# Fitting a Minibinder to Oligoribonuclease

The binder covered a largely helical surface of oligoribonuclease from Chloroflexota, where leucines, an alanine and a tryptophan lay among charged side chains. All structures were computer models, and every effect on binding was predicted from them rather than measured.

Target sequence: MMNKKDNLVWMDLEFTGLSDDQVIIETACIITDKNLEILEEGPNLIIHRSQEELDRIEAWPLKVHTESGLLEKVKKSKIKISEAEKINIDFISKWVEKKEGLLCGNSIHIDRKYIRKEMPVLDDYLHYRMIDVSSFKEVIKRWFKPIKNEPQKQNTHLALDDIKESIEELRWYKENYFKL

Starting 74-residue minibinder: QQLTLPEKEELYERADKVDKKINNGEDADEAIAELLAYIRSLAEADPAKLPLALRFVRDFFQAASMYGEYRRNR

Folding the sequences together gives this model.
Amino acid sequence: MMNKKDNLVWMDLEFTGLSDDQVIIETACIITDKNLEILEEGPNLIIHRSQEELDRIEAWPLKVHTESGLLEKVKKSKIKISEAEKINIDFISKWVEKKEGLLCGNSIHIDRKYIRKEMPVLDDYLHYRMIDVSSFKEVIKRWFKPIKNEPQKQNTHLALDDIKESIEELRWYKENYFKL
Amino acid sequence: QQLTLPEKEELYERADKVDKKINNGEDADEAIAELLAYIRSLAEADPAKLPLALRFVRDFFQAASMYGEYRRNR
């Protein structure tokens, strides 16, 4: 029906930390078209982890996830990482063909690292290239003077809201820095 | 050799209370004493946990300081 080749796969993940022994505890996904219009909001999944995995949580993530209530939800979740992978693939495959969907977000290479490690079937389903909104931020910061009207992010660590903020950030750059 | 999540939660709660008191300009002496008492109890039960607890608390305050400074300069 629609041209799936240009659809974008937006994801945000939460972790117990960023060291190599840390794990995914939440995934969220949104699909947009090439014009950054939301086509569908996907699942927001909270991932069960063993006591040994949770024991490794780093200090700052412990604070953030305790204050947001995410850690309590993780303790109660019954969704395994392999089940979360399948649910995400089933959602994403409605909108993109295998190897065609670019993974998008802020500093998305960090998310990609954990996706490759813990959701390798999803990693294989996605295109190898990514759209990293933080790269646009860094280029714009170096090439342009500050613009007073830039939207402020809340950075709530609510995964679907954070994705929408990333989409809006890229839309801001499109509207203010690109000649289309 | 690592601390368990419940032990980290006890450390976090006490360290966070200290941090909040300091940031609010309140007297933190009792909160500091409670944090130190918990660290001492860990070390008494298992001396190997003392350096782990100290590192965890140090990491907490270092991140809190960096995160506060970063937030102001956005």

The binder's first helix ran across target residues from Leu54 to Lys75, while its third met Ala59, Trp60, Leu62 and Lys63. Each round made replacements in the current lead, the best binder so far, and was judged against it.

## The first and third helices

Round 1 combined p.Leu5Ile and p.Phe56Leu. Binder Leu5 had touched target Leu54 and hydrogen-bonded through its backbone to Asp55, while Phe56 had covered target Ala59 and Leu62. The pair greatly weakened predicted binding. Neither new residue held a steady contact, and the binder shifted, losing the bond from its Lys8 to target Asp55. Both replacements preserved hydrophobicity, so shape probably mattered.

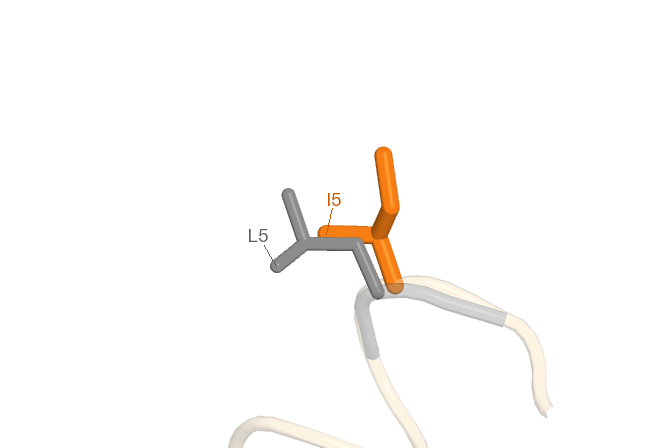
The p.Leu5Ile site, with the old binder laid onto the new pose, old side chain gray and new orange; target residues, blue elsewhere, are too distant to appear. Throughout, dashed lines are the polar contacts of just the one model drawn; a bond that most other predictions lack is treated as absent in the text.

Round 2 made p.Leu3Trp and p.Tyr12His. Binder Leu3 had grazed target Asp55, and Tyr12 had rested against target Leu62, Lys63 and Thr66. If tested, this variant should come out far behind the current lead. Trp3 remained marginal, His12 did not reach Thr66, and binder Gln2 lost its contacts. The smaller, more polar ring may have covered the target helix less well, though either replacement could have been responsible.

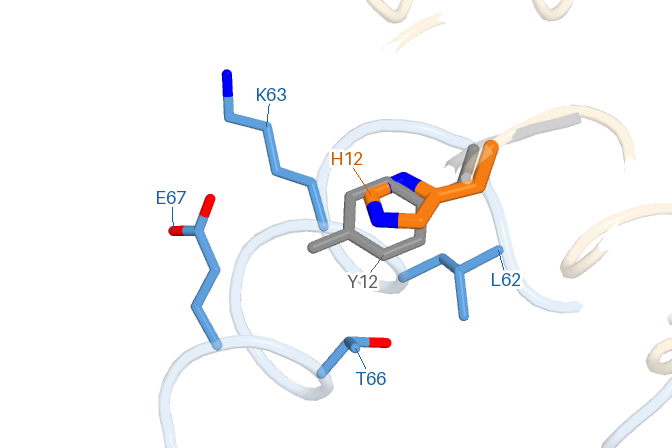
Replacement p.Tyr12His beside target Leu62, Lys63, Thr66 and Glu67.

Round 3 paired p.Glu9Ile with p.Phe56Trp. Binder Glu9 had touched target Leu62 and formed a salt bridge with Lys75, near the like-charged Glu72; Phe56 had met target Ala59 and Leu62. With these replacements, the binder was expected to bind far less avidly. The salt bridge vanished and neither position sat firmly against Leu62, losses that apparently outweighed a new contact between binder Ser65 and target Trp60.

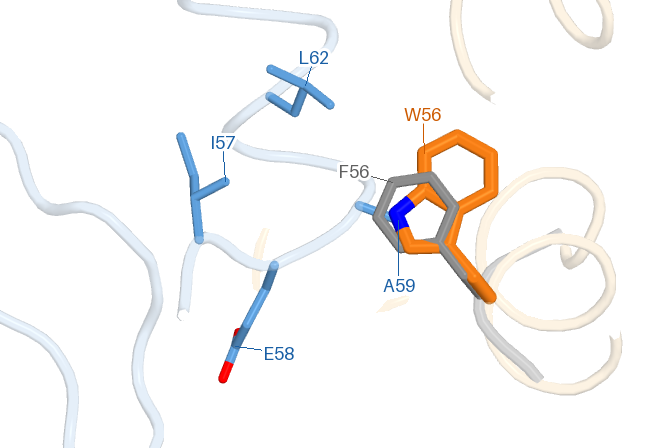
Replacement p.Phe56Trp beside target Ile57, Glu58, Ala59 and Leu62.

Round 4 introduced p.Lys8Glu and p.Arg74Met. Binder Lys8 had hydrogen-bonded to the target backbone at Asp55 and Ile57, while Arg74 had only brushed target Lys153. The predicted effect on binding was a large reduction. The variant could not be placed reliably, so its contacts were unknown. Glutamate cannot donate hydrogen bonds to backbone carbonyls as lysine does, which offered a plausible explanation.

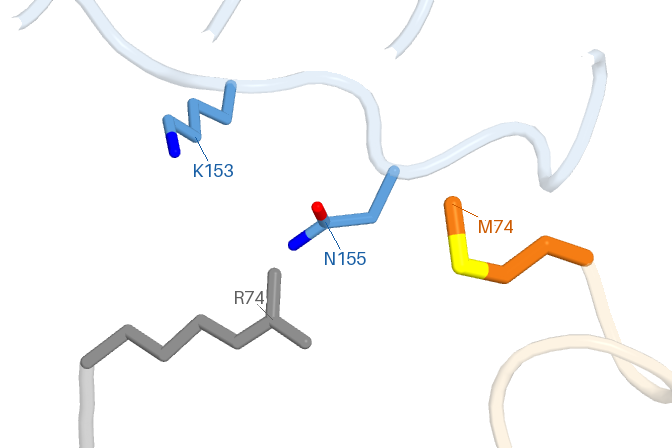
Replacement p.Arg74Met, laid onto the earlier pose, near target Lys153 and Asn155.

Round 5 joined p.Leu3Phe, at the fringe of target Asp55, with p.Phe56Leu, over target Ala59 and Leu62. Together they sharply weakened modelled binding. Phe3 stayed peripheral, Leu56 only skimmed Ala59, and binder Glu9 also left Leu62. A new hydrogen bond from binder Tyr12 to target Glu67 seemingly could not repay the lost hydrophobic cover.

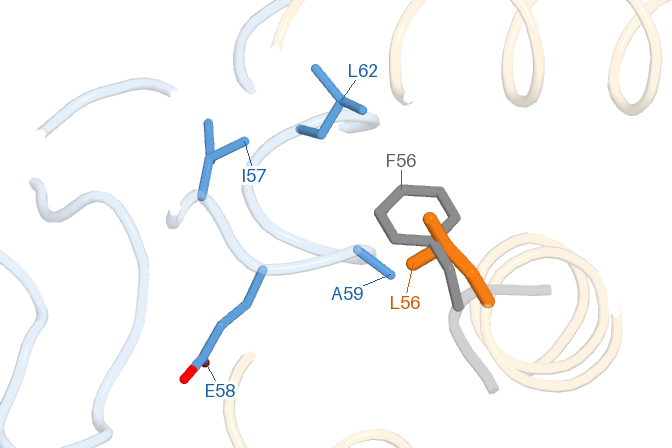
Replacement p.Phe56Leu beside target Ile57, Glu58, Ala59 and Leu62.

Round 6 made p.Lys8Phe and p.Tyr12Trp. The lysine had bonded to the target backbone, and the tyrosine had lain across target Leu62, Lys63 and Thr66. In a test, the pair should fall far behind the current lead. No dependable arrangement of the complex emerged. Removing the lysine's amino group or enlarging the neighbouring ring could each have disturbed the fit.

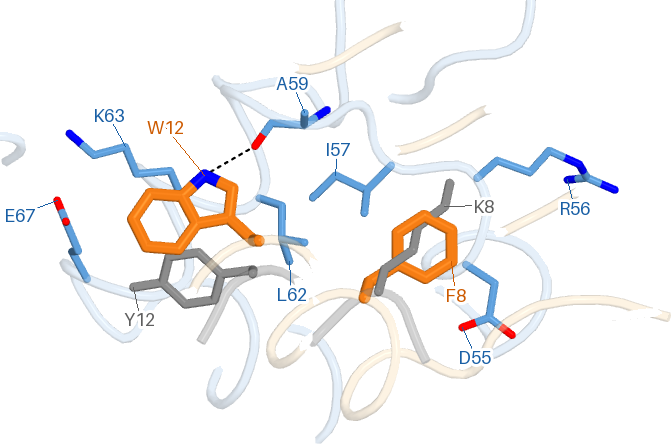
Replacements p.Lys8Phe and p.Tyr12Trp with target residues including Asp55, Ile57, Leu62 and Lys63.

## The loops and the rim

Round 7 made p.Tyr67His in a binder loop, where the tyrosine had lightly touched target Trp60. With this replacement, the binder was predicted to bind more avidly, and the variant became the current lead. His67 had no steady target contact, so the contacts did not explain the gain.

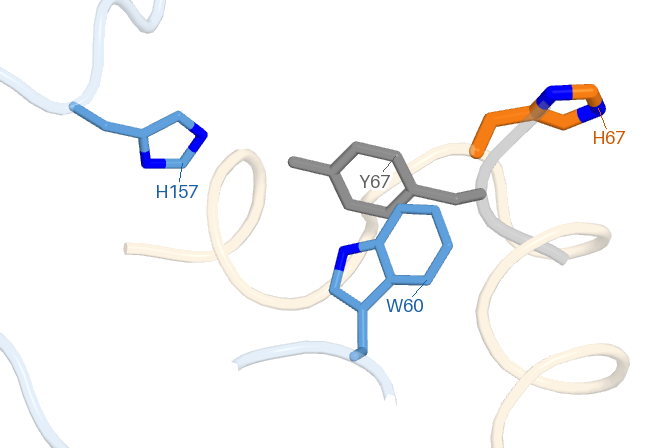
Replacement p.Tyr67His near target Trp60 and His157.

Round 8 combined p.Thr4Val and p.Lys8Phe. Binder Thr4 had grazed target Asp55, and Lys8 had bonded to the backbone of target Asp55 and Ile57. Judged against the new lead, the computed effect was a large reduction. The binder's placement was again uncertain, as in every variant lacking Lys8. This suggested an anchoring role, although the lysine was never replaced alone.

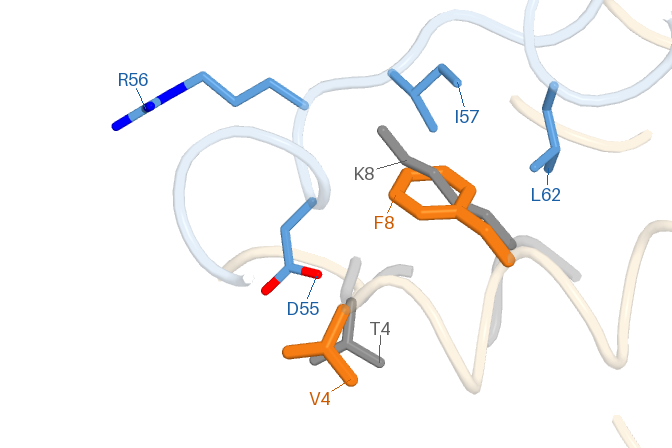
Replacements p.Thr4Val and p.Lys8Phe beside target Asp55, Arg56, Ile57 and Leu62.

Round 9 introduced p.Ala63Gly and p.Arg71Gln. Binder Ala63 had sat against target Trp60, whereas Arg71 had no regular partner. The pair weakened predicted binding. Gln71 hydrogen-bonded to target His157 and binder Arg74 gained a salt bridge with target Glu14, but Gly63 scarcely reached Trp60. Glycine removes a methyl group and tends to loosen helices, which may have outweighed the polar gains.

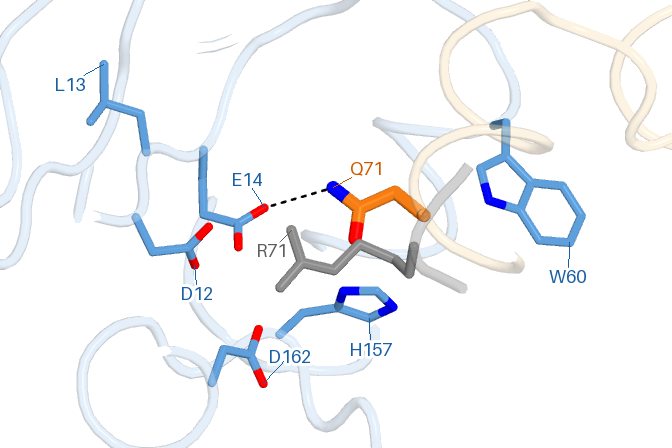
Replacement p.Arg71Gln among target residues including Glu14, Trp60 and His157.

Round 10 made p.Gln2Arg, where the glutamine in this lead only brushed target Asp55 and Arg56. If tested, the variant should come out about level with the current lead, and it was not kept. Arg2 lay more closely against both residues, but repulsion from Arg56 may have cancelled the benefit.

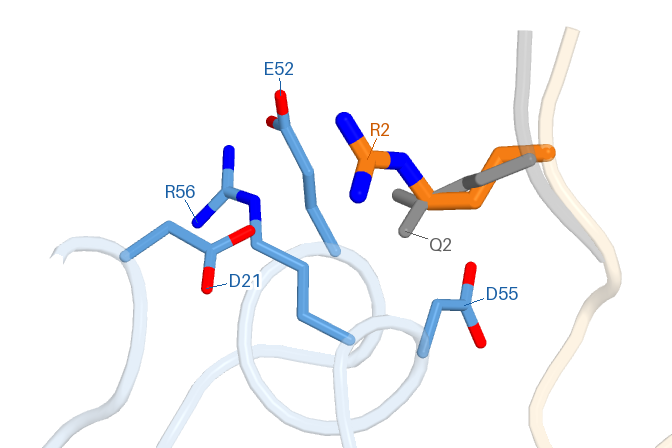
Replacement p.Gln2Arg near target Asp21, Glu52, Asp55 and Arg56.

## The helical face and its supporting helix

Round 11 made p.Leu5Tyr, where the leucine had touched target Leu54 and bonded through its backbone to Asp55. With tyrosine, the binder was expected to bind far less avidly. Tyr5 kept those interactions and also reached target Ile57, Leu62, Leu71 and Lys75, so the contacts alone did not explain the loss. Crowding or burial of the hydroxyl group may have made the wider contact costly.

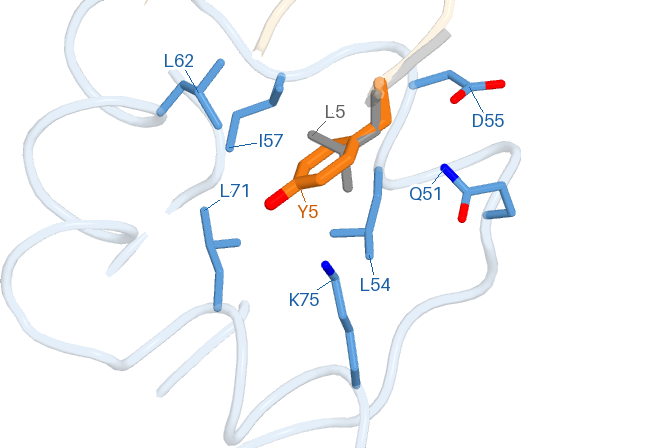
Replacement p.Leu5Tyr among target residues including Leu54, Ile57, Leu62, Leu71 and Lys75.

Round 12 introduced p.Phe60Trp, where the binder's phenylalanine had leaned on target Lys63. The predicted effect on binding was a reduction. The new ring kept that contact and binder Phe56 gained target Leu62, but binder Glu9 left Leu62, binder Ala64 left target Trp60, and binder Asp16 lost its salt bridge to Lys63. The bulkier ring probably unsettled its neighbours.

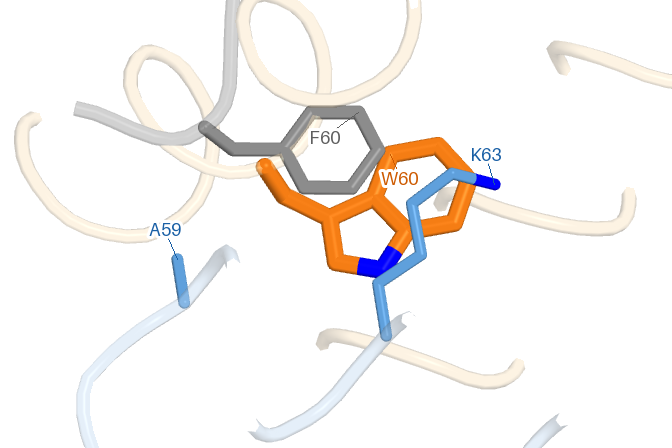
Replacement p.Phe60Trp beside target Ala59 and Lys63.

Round 13 made p.Ile32Val in the binder's second helix, at a position with no steady target contact. It left predicted binding essentially unchanged and was not carried forward. Val32 also stayed clear of the target, which probably made the lost methyl group unimportant to the interface.

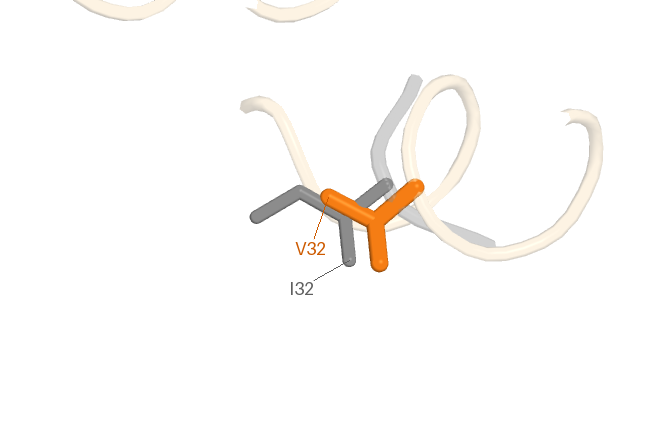
Replacement p.Ile32Val, with no target residue near enough to be drawn.

Round 14 combined p.Glu7Ile and p.Asp19Leu in the first helix, where neither acidic residue had steadily touched the target. If tested, the pair should come out ahead of the current lead, and both replacements were kept. Ile7 remained unengaged, but Leu19 settled against target Trp60. Binder Phe56 gained target Leu62, binder Phe60 gained target Ala59, and binder Gln2 bonded to the backbone of target Arg56. Leucine against the tryptophan ring was a plausible source of the gain, although neither replacement was isolated.

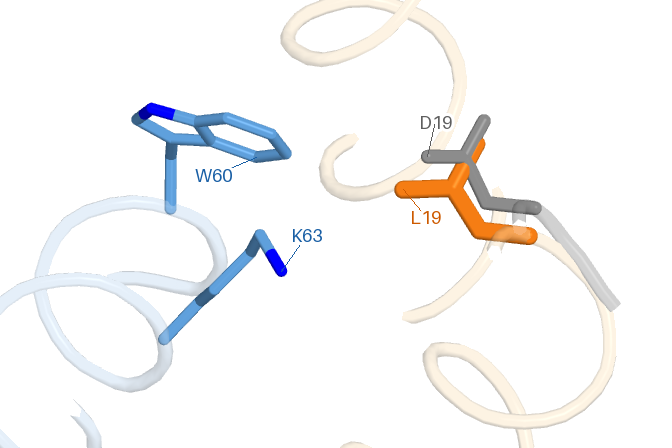
Replacement p.Asp19Leu beside target Trp60 and Lys63.

Round 15 made p.Phe60Trp in this new lead, where the phenylalanine had touched target Ala59, Trp60 and Lys63. With the replacement, the binder was predicted to bind far less avidly. The new ring retained Ala59 and Lys63 but lost target Trp60, as did binder Leu19 and Ala64. As in round 12, extra bulk seemed to disrupt the surrounding fit.

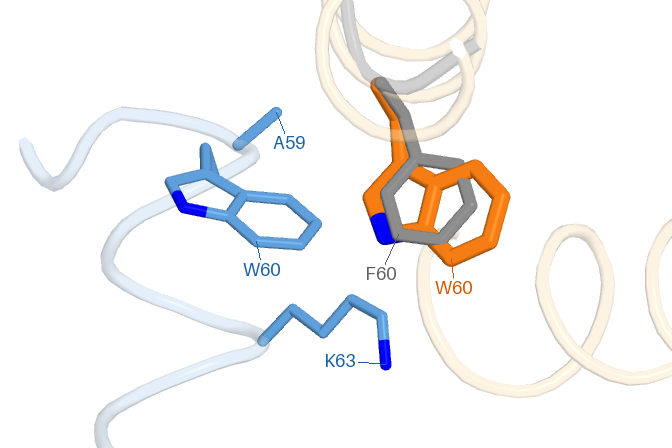
Binder replacement p.Phe60Trp beside target Ala59, Trp60 and Lys63.

## The whole interface

The best design overall came from round 14 and carried p.Glu7Ile, p.Asp19Leu and p.Tyr67His. Its predicted binding was far better than that of the start, and its interface was modelled with confidence.

Final sequence: QQLTLPIKEELYERADKVLKKINNGEDADEAIAELLAYIRSLAEADPAKLPLALRFVRDFFQAASMHGEYRRNR

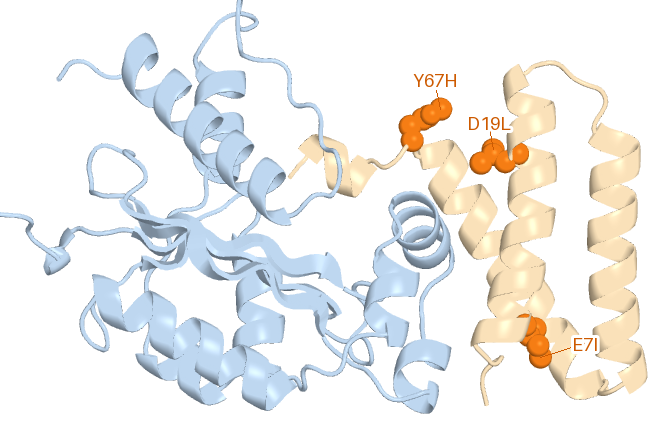
The final complex, with the target pale blue, the binder pale orange and the side chains changed from the start as orange spheres.

Along the binder's first helix, the predictions favored leucine at position 5 against target Leu54, and a hydrogen-bond donor, Lys8, facing the target backbone at Asp55 and Ile57. Binder Tyr12 covered target Leu62, Lys63 and Thr66, while the acidic Glu9 and Asp16 paired with target Lys75 and Lys63, respectively.

They also favored phenylalanines at binder positions 56 and 60, with the nonpolar Leu19, Ala63 and Ala64 around target Trp60. In the final model, binder Arg74 formed salt bridges with target Asp12 and Asp111, though no round isolated their value.

Single replacements argued against tyrosine at binder position 5 and tryptophan at 60. Paired replacements argued, less directly, against removing Lys8 or Glu9, resizing the rings at 12 and 56, or placing glycine at 63. Overall, the predictions favored preserving the central fit and extending nonpolar cover around target Trp60.